The target is thiol-disulfide isomerase and thioredoxin from Clostridium, which may be one domain of a longer protein.

Target sequence: MVKLNSLQEIEEYIKSNDISFLYFGNETCGVCTALLPKIIEILKRYPNIKMAYIEIDDVKLAMERYSIFTIPVILLYVEGKETIREARFISVNDVEEKLKRISTIYK

Starting nanobody, with residues numbered straight along the chain: DVQLVESGGGLVQPGGSLRLSCAASESISSIYFMAWYRQGPGEQRELVAVISIRGDSDYADSVKGRFTISRDNAKNMVYLLMSNLRPEDTAVYYCNRYNGGPWGQGTQVTVSS

Predicted starting complex, target first:
Amino acid sequence: MVKLNSLQEIEEYIKSNDISFLYFGNETCGVCTALLPKIIEILKRYPNIKMAYIEIDDVKLAMERYSIFTIPVILLYVEGKETIREARFISVNDVEEKLKRISTIYK
Amino acid sequence: DVQLVESGGGLVQPGGSLRLSCAASESISSIYFMAWYRQGPGEQRELVAVISIRGDSDYADSVKGRFTISRDNAKNMVYLLMSNLRPEDTAVYYCNRYNGGPWGQGTQVTVSS
């Protein structure tokens, strides 16, 4: 799992990958630590979707840049365009359904 | 937020055709996936069709082979061509970005003899 440590790294990751899946959280957030393993397991089934983790306390400028007001947050970009934004009560099943659809359509 | 105005609905007999239009107030070229949804009486809104910025599309199983989604990014328009309509296609149809909101008023499609 790739960890991104700056705004520049986040921007380069989005630019360099066709589909980027960004997970924003922190290690002291119980919801974040419970959800992350389930997300990692899902993404094994979608190798064309490139996941990265952001520890938000290490990249505080990302809060304003990406409008992150709670954690965890999932952002997915397709060719640099924001396509998924999930926050607060994130359903693993809903996330996977969206990833499957995007992976099927994207060519 | 983008404002979306759906049109083209109406009353049609089973087996008939309709073409729905969606006019967006702002450029849709910044939105990778556009979609049509529908909501029947007492039902939850469901995805009908989705189309990428490059024109690649997918459909709900219930409409495959009968409906065609298209988009014109220059005109900020999304379309749904519906053929061989059935009574179960009766619903209010909405367009939006995939996984988006807010929603417009939609356009009513009624399939009845």
């Amino acid at each position: 799992m790739v960890k991104l440590n700056s705004l520049q790294e986040i921007e380069e990751y989005i630019k360099s990958n066709d589909i980027s899946f960004l997970y924003f959280g922190n290690e002291t957030c119980g919801v974040c630590t419970a959800l992350l393993p389930k997300i990692i397991e899902i993404l094994k089934r979608y190798p064309n979707i490139k996941m990265a983790y952001i520890e938000i306390d290490d990249v505080k400028l990302a809060m304003e840049r990406y409008s992150i007001f709670t954690i965890p947050v999932i952002l997915l970009y397709v060719e640099g365009k924001e396509t998924i934004r999930e926050a607060r009560f994130i359903s693993v099943n809903d996330v996977e359904e969206k990833l499957k659809r995007i992976s099927t359509i994207y060519k | 937020d983008v404002q979306l105005v759906e049109s083209g609905g109406g009353l049609v007999q089973p087996g008939g055709s309709l073409r729905l239009s969606c006019a967006a107030s702002e450029s849709i070229s910044s939105i990778y996936f556009m979609a049509w949804y529908r909501q029947g009486p007492g039902e939850q809104r469901e995805l009908v069709a989705v189309i990428s910025i490059r024109g690649d599309s997918d459909y709900a199983d219930s409409v495959k082979g009968r409906f065609t989604i298209s988009r014109d990014n220059a005109k900020n328009m999304v379309y749904l061509l519906m053929s061989n309509l059935r009574p179960e296609d009766t619903a209010v149809y909405y367009c939006n970005r995939y996984n988006g909101g807010p929603w417009g008023q939609g356009t009513q499609v009624t399939v009845s003899s």

Everything below, structures and binding effects alike, is computed by a model that scores interfaces; nothing here has been measured.

The first design carries R54P, in CDR2 of the nanobody. In the starting sequence, which serves as the first baseline, R54 forms a salt bridge with the target's E79. What R54P produces, where the target is concerned, is predicted to be weaker binding. The model doesn't place the variant reliably, so there are no new contacts to read. The likely reason is charge: proline is small and neutral, and can't pair with the acidic E79. The baseline stays as it was.

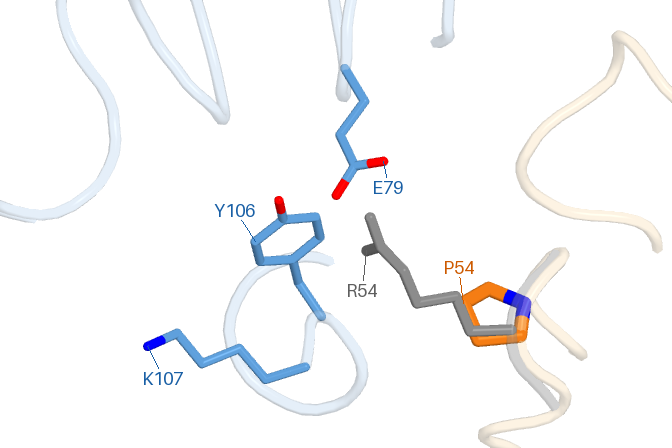
Close-up of R54P, with the old side chain in gray, the new one in orange and target residues E79, Y106 and K107 in blue. In every panel, a dashed line is a polar contact in that particular model; the description keeps to bonds found in a majority of the models.

Next is S29N, in CDR1. S29 meets the target through its backbone, which hydrogen-bonds to the target's K81. If the binder undergoes S29N, its complex with the target is predicted to form more readily. N29 keeps the same backbone hydrogen bond to K81, and no other contact changes. Asparagine is a little larger and more polar than serine, but the contacts don't explain the gain. S29N is carried forward into the new baseline.

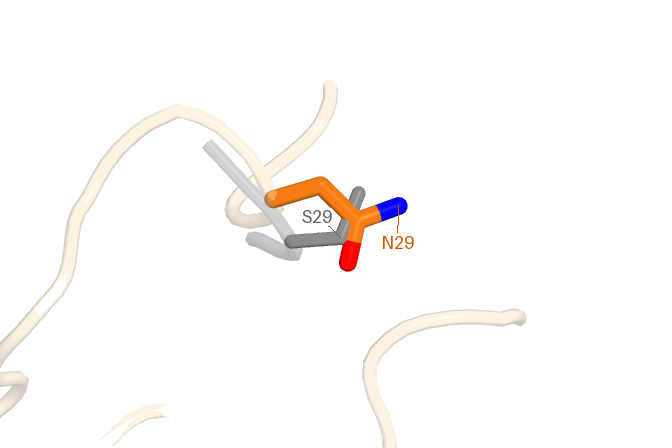
Close-up of S29N, where no target residue is close enough to be drawn.

The third design makes two mutations at once, S57T/N99L. S57 is in CDR2 and only brushes the target's I105. N99 is in CDR3, where it lies against the target's K98 and hydrogen-bonds to it. S57T/N99L is predicted to strengthen binding to the target. L99 now rests on I84, K98 and I102, while T57 makes just a slight contact with K107. Elsewhere, the binder's Y32 gains a hydrogen bond to E79 and F33 reaches Y106, but F33 lets go of T83, L47 loses R101, and D58 loses its salt bridge with R101. A greasy leucine beside two isoleucines is a plausible source of the gain, though the two mutations were never tested apart. Both are carried forward.

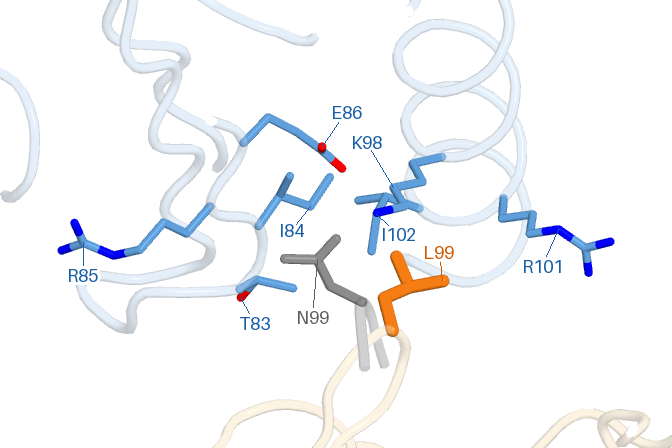
Close-up of N99L, with target residues T83, I84, R85, E86, K98, R101 and I102.

F33L goes back to CDR1. In the current baseline, F33 sits against V78, I102, I105 and Y106 of the target, a mostly hydrophobic patch. Binding of this binder to the target, given F33L, is predicted to drop sharply. The variant has no dependable pose, so the lost contacts can't be itemized. Leucine is also hydrophobic, so greasiness alone doesn't seem to be enough; the size and flat aromatic ring of phenylalanine probably matter here. F33 stays.

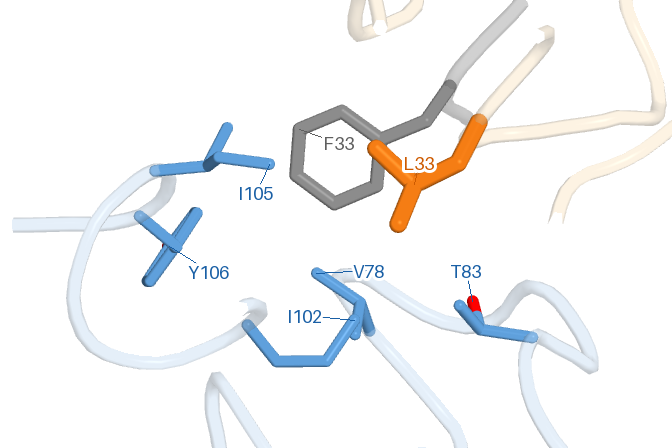
Close-up of F33L, with target residues V78, T83, I102, I105 and Y106.

Y32K changes the neighboring CDR1 position. Y32 lies across V78, E79, K81 and Y106 of the target and hydrogen-bonds to E79. For the Y32K variant, we'd expect binding to be much weaker than the baseline's. Its pose is too uncertain to show what K32 touches. Lysine could in principle pair with E79, but it has no aromatic ring and brings a positive charge close to the target's own K81, which probably costs more. The baseline doesn't change.

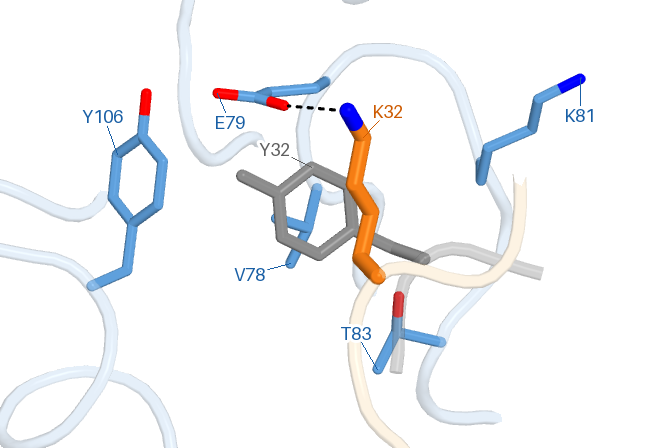
Close-up of Y32K, with target residues V78, E79, K81, T83 and Y106.

Y32R is made at the same position, so the same tyrosine contacts are at stake: V78, E79, K81 and Y106, plus the hydrogen bond to E79. In the Y32R variant, recognition of the target is predicted to be far poorer. Again the model offers no placement worth interpreting. Arginine is bigger than lysine but has the same positive charge and also lacks tyrosine's aromatic ring, so the same explanation fits. Y32 stays in the baseline.

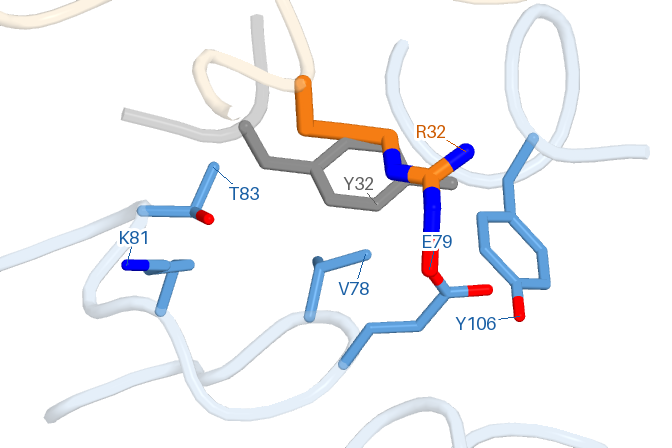
Close-up of Y32R, with target residues V78, E79, K81, T83 and Y106.

F33R/L99R puts an arginine at two positions together. F33, in CDR1, covers V78, I102, I105 and Y106 of the target, and L99, in CDR3, covers I84, K98 and I102. What F33R/L99R produces, where the target is concerned, is predicted to be much weaker binding. Neither new side chain is placed with confidence. Both arginines would bring charge to greasy surface, with the basic K98 close to position 99, so a poor match is no surprise, but the pair can't tell us how much each one costs. Neither is kept.

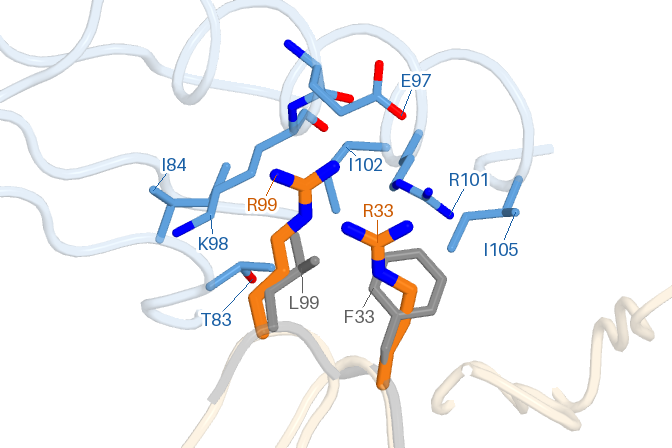
Close-up of F33R and L99R, with the variant laid onto the earlier design's pose and target residues T83, I84, E97, K98, R101, I102 and I105.

R54L/T57A makes two changes in CDR2. R54 holds its salt bridge with the target's E79, and T57 has only a slight contact with K107. If the binder undergoes R54L/T57A, its complex with the target is predicted to form far less readily. The pose isn't reliable enough to list contacts. Leucine can't replace arginine's charge opposite E79, which is the likelier problem given how little T57 touches, but the pair doesn't prove it. The baseline is unchanged.

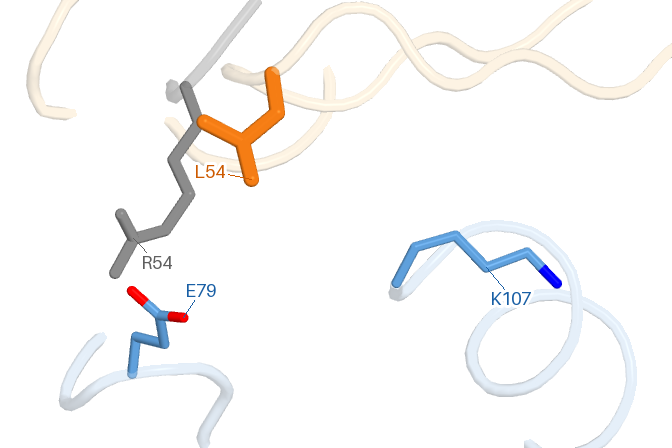
Close-up of R54L, with target residues E79 and K107.

Y32G/R54M combines a CDR1 change with a CDR2 change. Both original residues reach the target's E79: Y32 by a hydrogen bond, alongside its contacts with V78, K81 and Y106, and R54 by a salt bridge. Y32G/R54M is predicted to weaken binding to the target severely. No trustworthy pose comes out. Glycine has no side chain to cover that surface and methionine has no charge for E79, so either mutation could hurt, and the design doesn't separate them. Both are dropped.

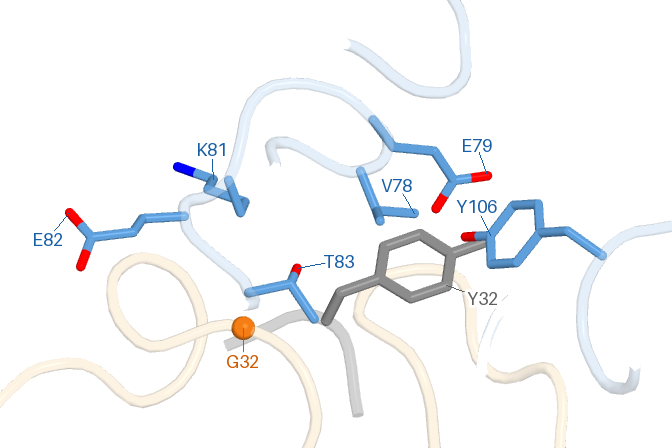
Close-up of Y32G, with target residues V78, E79, K81, E82, T83 and Y106.

R54Y tests an aromatic residue in CDR2, in place of the arginine that forms the salt bridge with E79. Binding of this binder to the target, given R54Y, is predicted to drop sharply. This time the contacts can be read: Y54 does hydrogen-bond to E79. However, Y32 loses its own hydrogen bond to E79, and F33 loses V78 and Y106. One neutral hydrogen bond is probably a poor trade for a salt bridge, especially with the CDR1 contacts thinning out too. R54 stays.

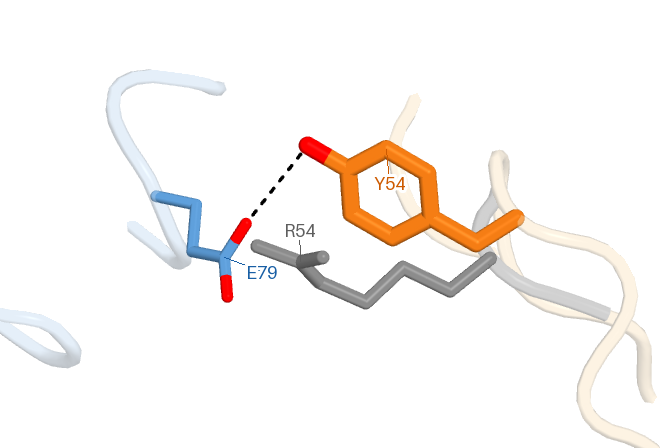
Close-up of R54Y, with target residue E79.

Y32N returns to CDR1, where Y32 still lies over V78, E79, K81 and Y106 and hydrogen-bonds to E79. For the Y32N variant, we'd expect binding to be much weaker than the baseline's. The model can't settle on a pose. Asparagine is polar and could still hydrogen-bond, but it is much smaller than tyrosine and has no aromatic ring, so it probably can't cover the same area. The baseline holds.

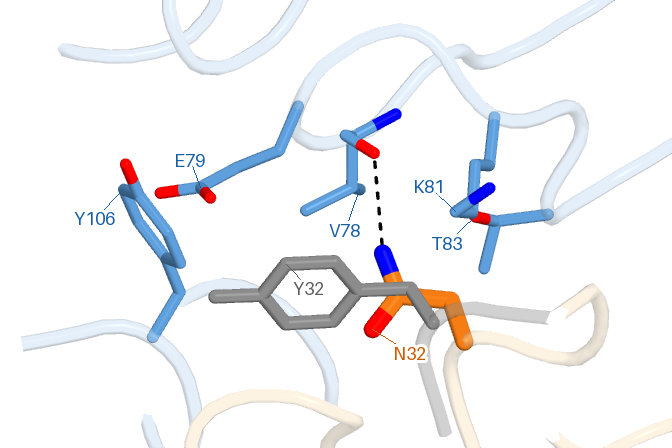
Close-up of Y32N, with target residues V78, E79, K81, T83 and Y106.

R97S is in CDR3, where R97 makes only a marginal contact with the target's E82. In the R97S variant, recognition of the target is predicted to be far poorer. S97 has no lasting contact with the target, Y32 loses its hydrogen bond to E79, and F33 trades V78 and Y106 for T83. Losing a positive charge near the acidic E82 may contribute, but such a light contact doesn't fully account for so large a drop. R97 is retained.

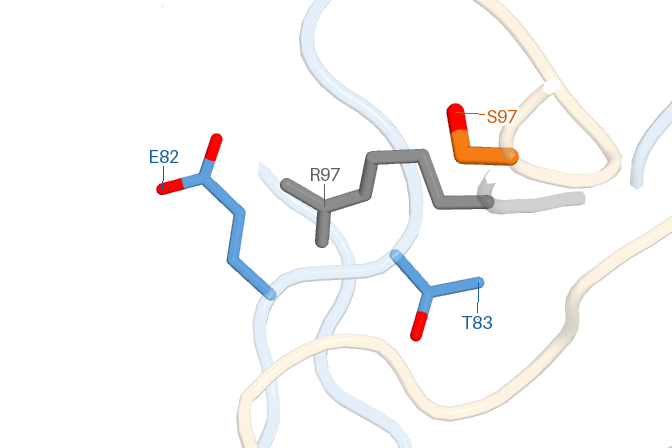
Close-up of R97S, with target residues E82 and T83.

S30F/Y32F changes two CDR1 positions. S30 just reaches the target's K81, while Y32 has its broad contact with V78, E79, K81 and Y106 and its hydrogen bond to E79. What S30F/Y32F produces, where the target is concerned, is predicted to be much weaker binding. There is no solid pose to inspect. Y32F keeps the ring but removes the hydroxyl, and with it the side chain's means of hydrogen-bonding to E79; S30F adds greasy bulk near a lysine. Either could be responsible. Neither goes into the baseline.

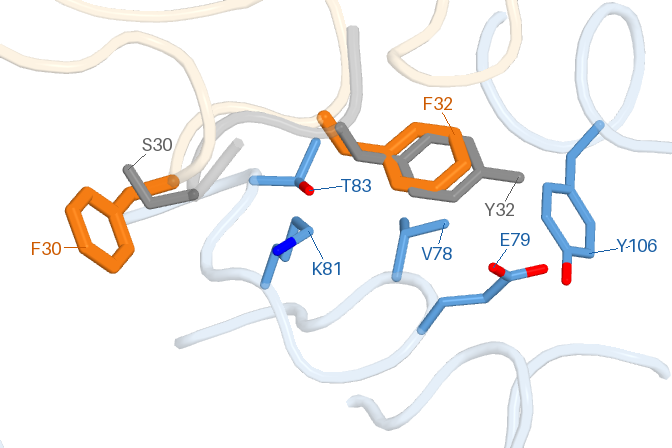
Close-up of S30F and Y32F, with target residues V78, E79, K81, T83 and Y106.

V50A trims a CDR2 side chain. V50 rests against the target's I105. If the binder undergoes V50A, its complex with the target is predicted to form far more readily. A50 itself has only a faint contact with I105, so the gains are elsewhere: Y37 hydrogen-bonds to R101, the backbone of Y98 does too, and R54 now lies against E79 as well as pairing with it. F33 loses V78 and Y98 loses I102. The smaller side chain may let the binder settle more favorably around R101. V50A joins the baseline.

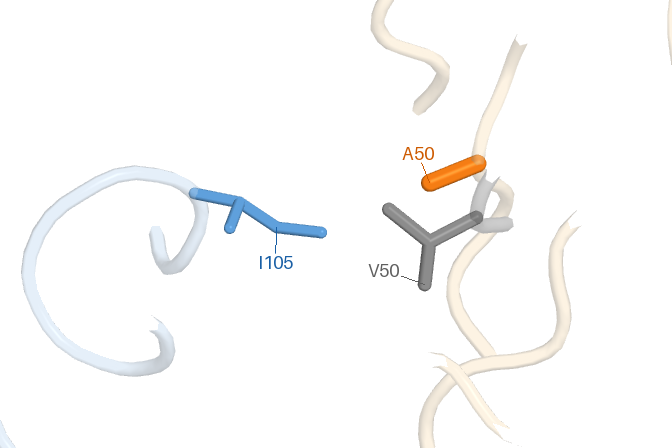
Close-up of V50A, with target residue I105.

S30D puts an acid in CDR1, where S30 lightly touches K81 and E82 of the target. S30D is predicted to weaken binding to the target severely. D30 touches the same two residues just as lightly, but the hydrogen bonds from Y37 and the Y98 backbone to R101 disappear, as does R54's packing against E79. Aspartate might suit K81, but it also sits near the acidic E82, and that repulsion may be part of the cost. S30 stays.

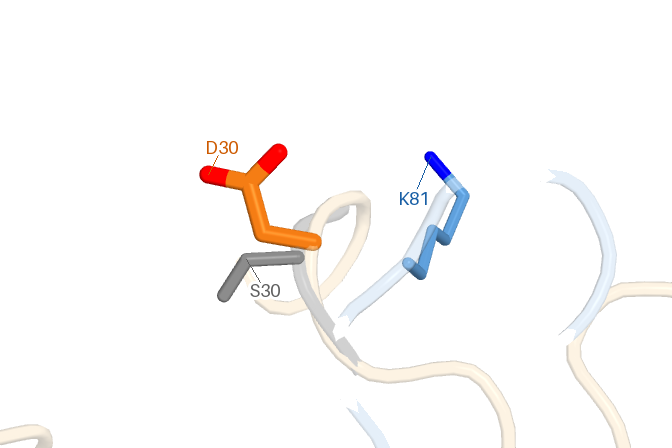
Close-up of S30D, with target residue K81.

R54P comes up again, now on the improved baseline, where R54 both lies against E79 and forms the salt bridge with it. Binding of this binder to the target, given R54P, is predicted to drop sharply, a bigger loss than the same mutation showed on the starting sequence. The pose is again unreliable. Proline still has no charge for E79, and there is now more contact at this position to lose, which may be why the drop is larger. The baseline stays put.

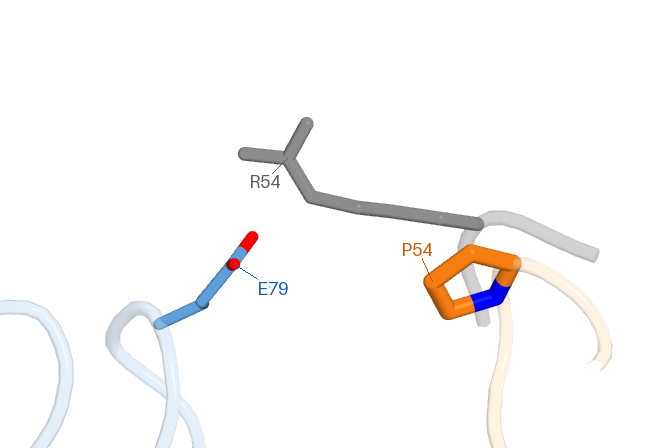
Close-up of R54P on the later baseline, with target residue E79.

That was the last design, so the best overall is the baseline with S29N, S57T, N99L and V50A, predicted to bind far more strongly than the starting nanobody.

Final nanobody: DVQLVESGGGLVQPGGSLRLSCAASESINSIYFMAWYRQGPGEQRELVAAISIRGDTDYADSVKGRFTISRDNAKNMVYLLMSNLRPEDTAVYYCNRYLGGPWGQGTQVTVSS

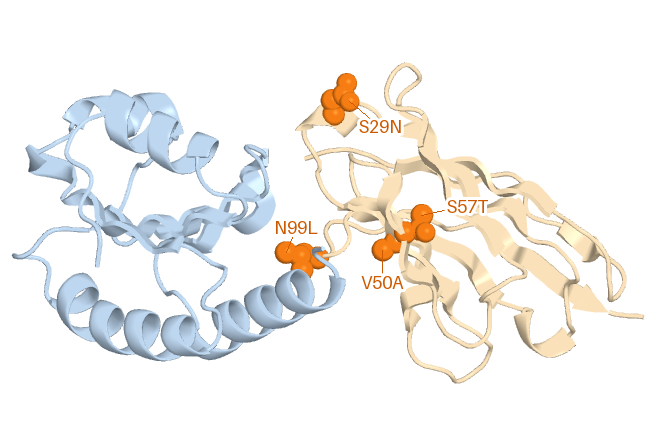
The whole final complex, with the target in pale blue, the binder in pale orange and the side chains that differ from the start as orange spheres.

So what does this target want from a binder? The predictions favor a large aromatic pair in CDR1. Position 32 wants tyrosine, which covers V78, E79, K81 and Y106 and hydrogen-bonds to E79: lysine, arginine and asparagine each lose badly there, and glycine and phenylalanine lose in combinations. Position 33 wants phenylalanine against I105 and Y106; even leucine fails, and arginine loses alongside L99R.

Position 54 wants arginine, facing E79. Proline loses twice and tyrosine once, while leucine and methionine lose only in pairs, so the case against those two is less direct. Position 99 appears to want a greasy side chain beside I84 and I102: leucine arrives in a winning pair and arginine in a losing one, so that lesson is reasonable but not isolated. Position 50 favors small alanine, which goes with new hydrogen bonds to R101 from Y37 and Y98.

Light contact doesn't mean a position is free to change. R97 and S30 hardly meet the target, yet R97S and S30D are both predicted to be costly. S29N helps for reasons the contacts don't show, and S57T can't be judged apart from N99L. Overall, the predictions favor keeping the aromatics at 32 and 33 and the positive charge at 54, and avoiding added charge at 32 or 33 and an acid at 30.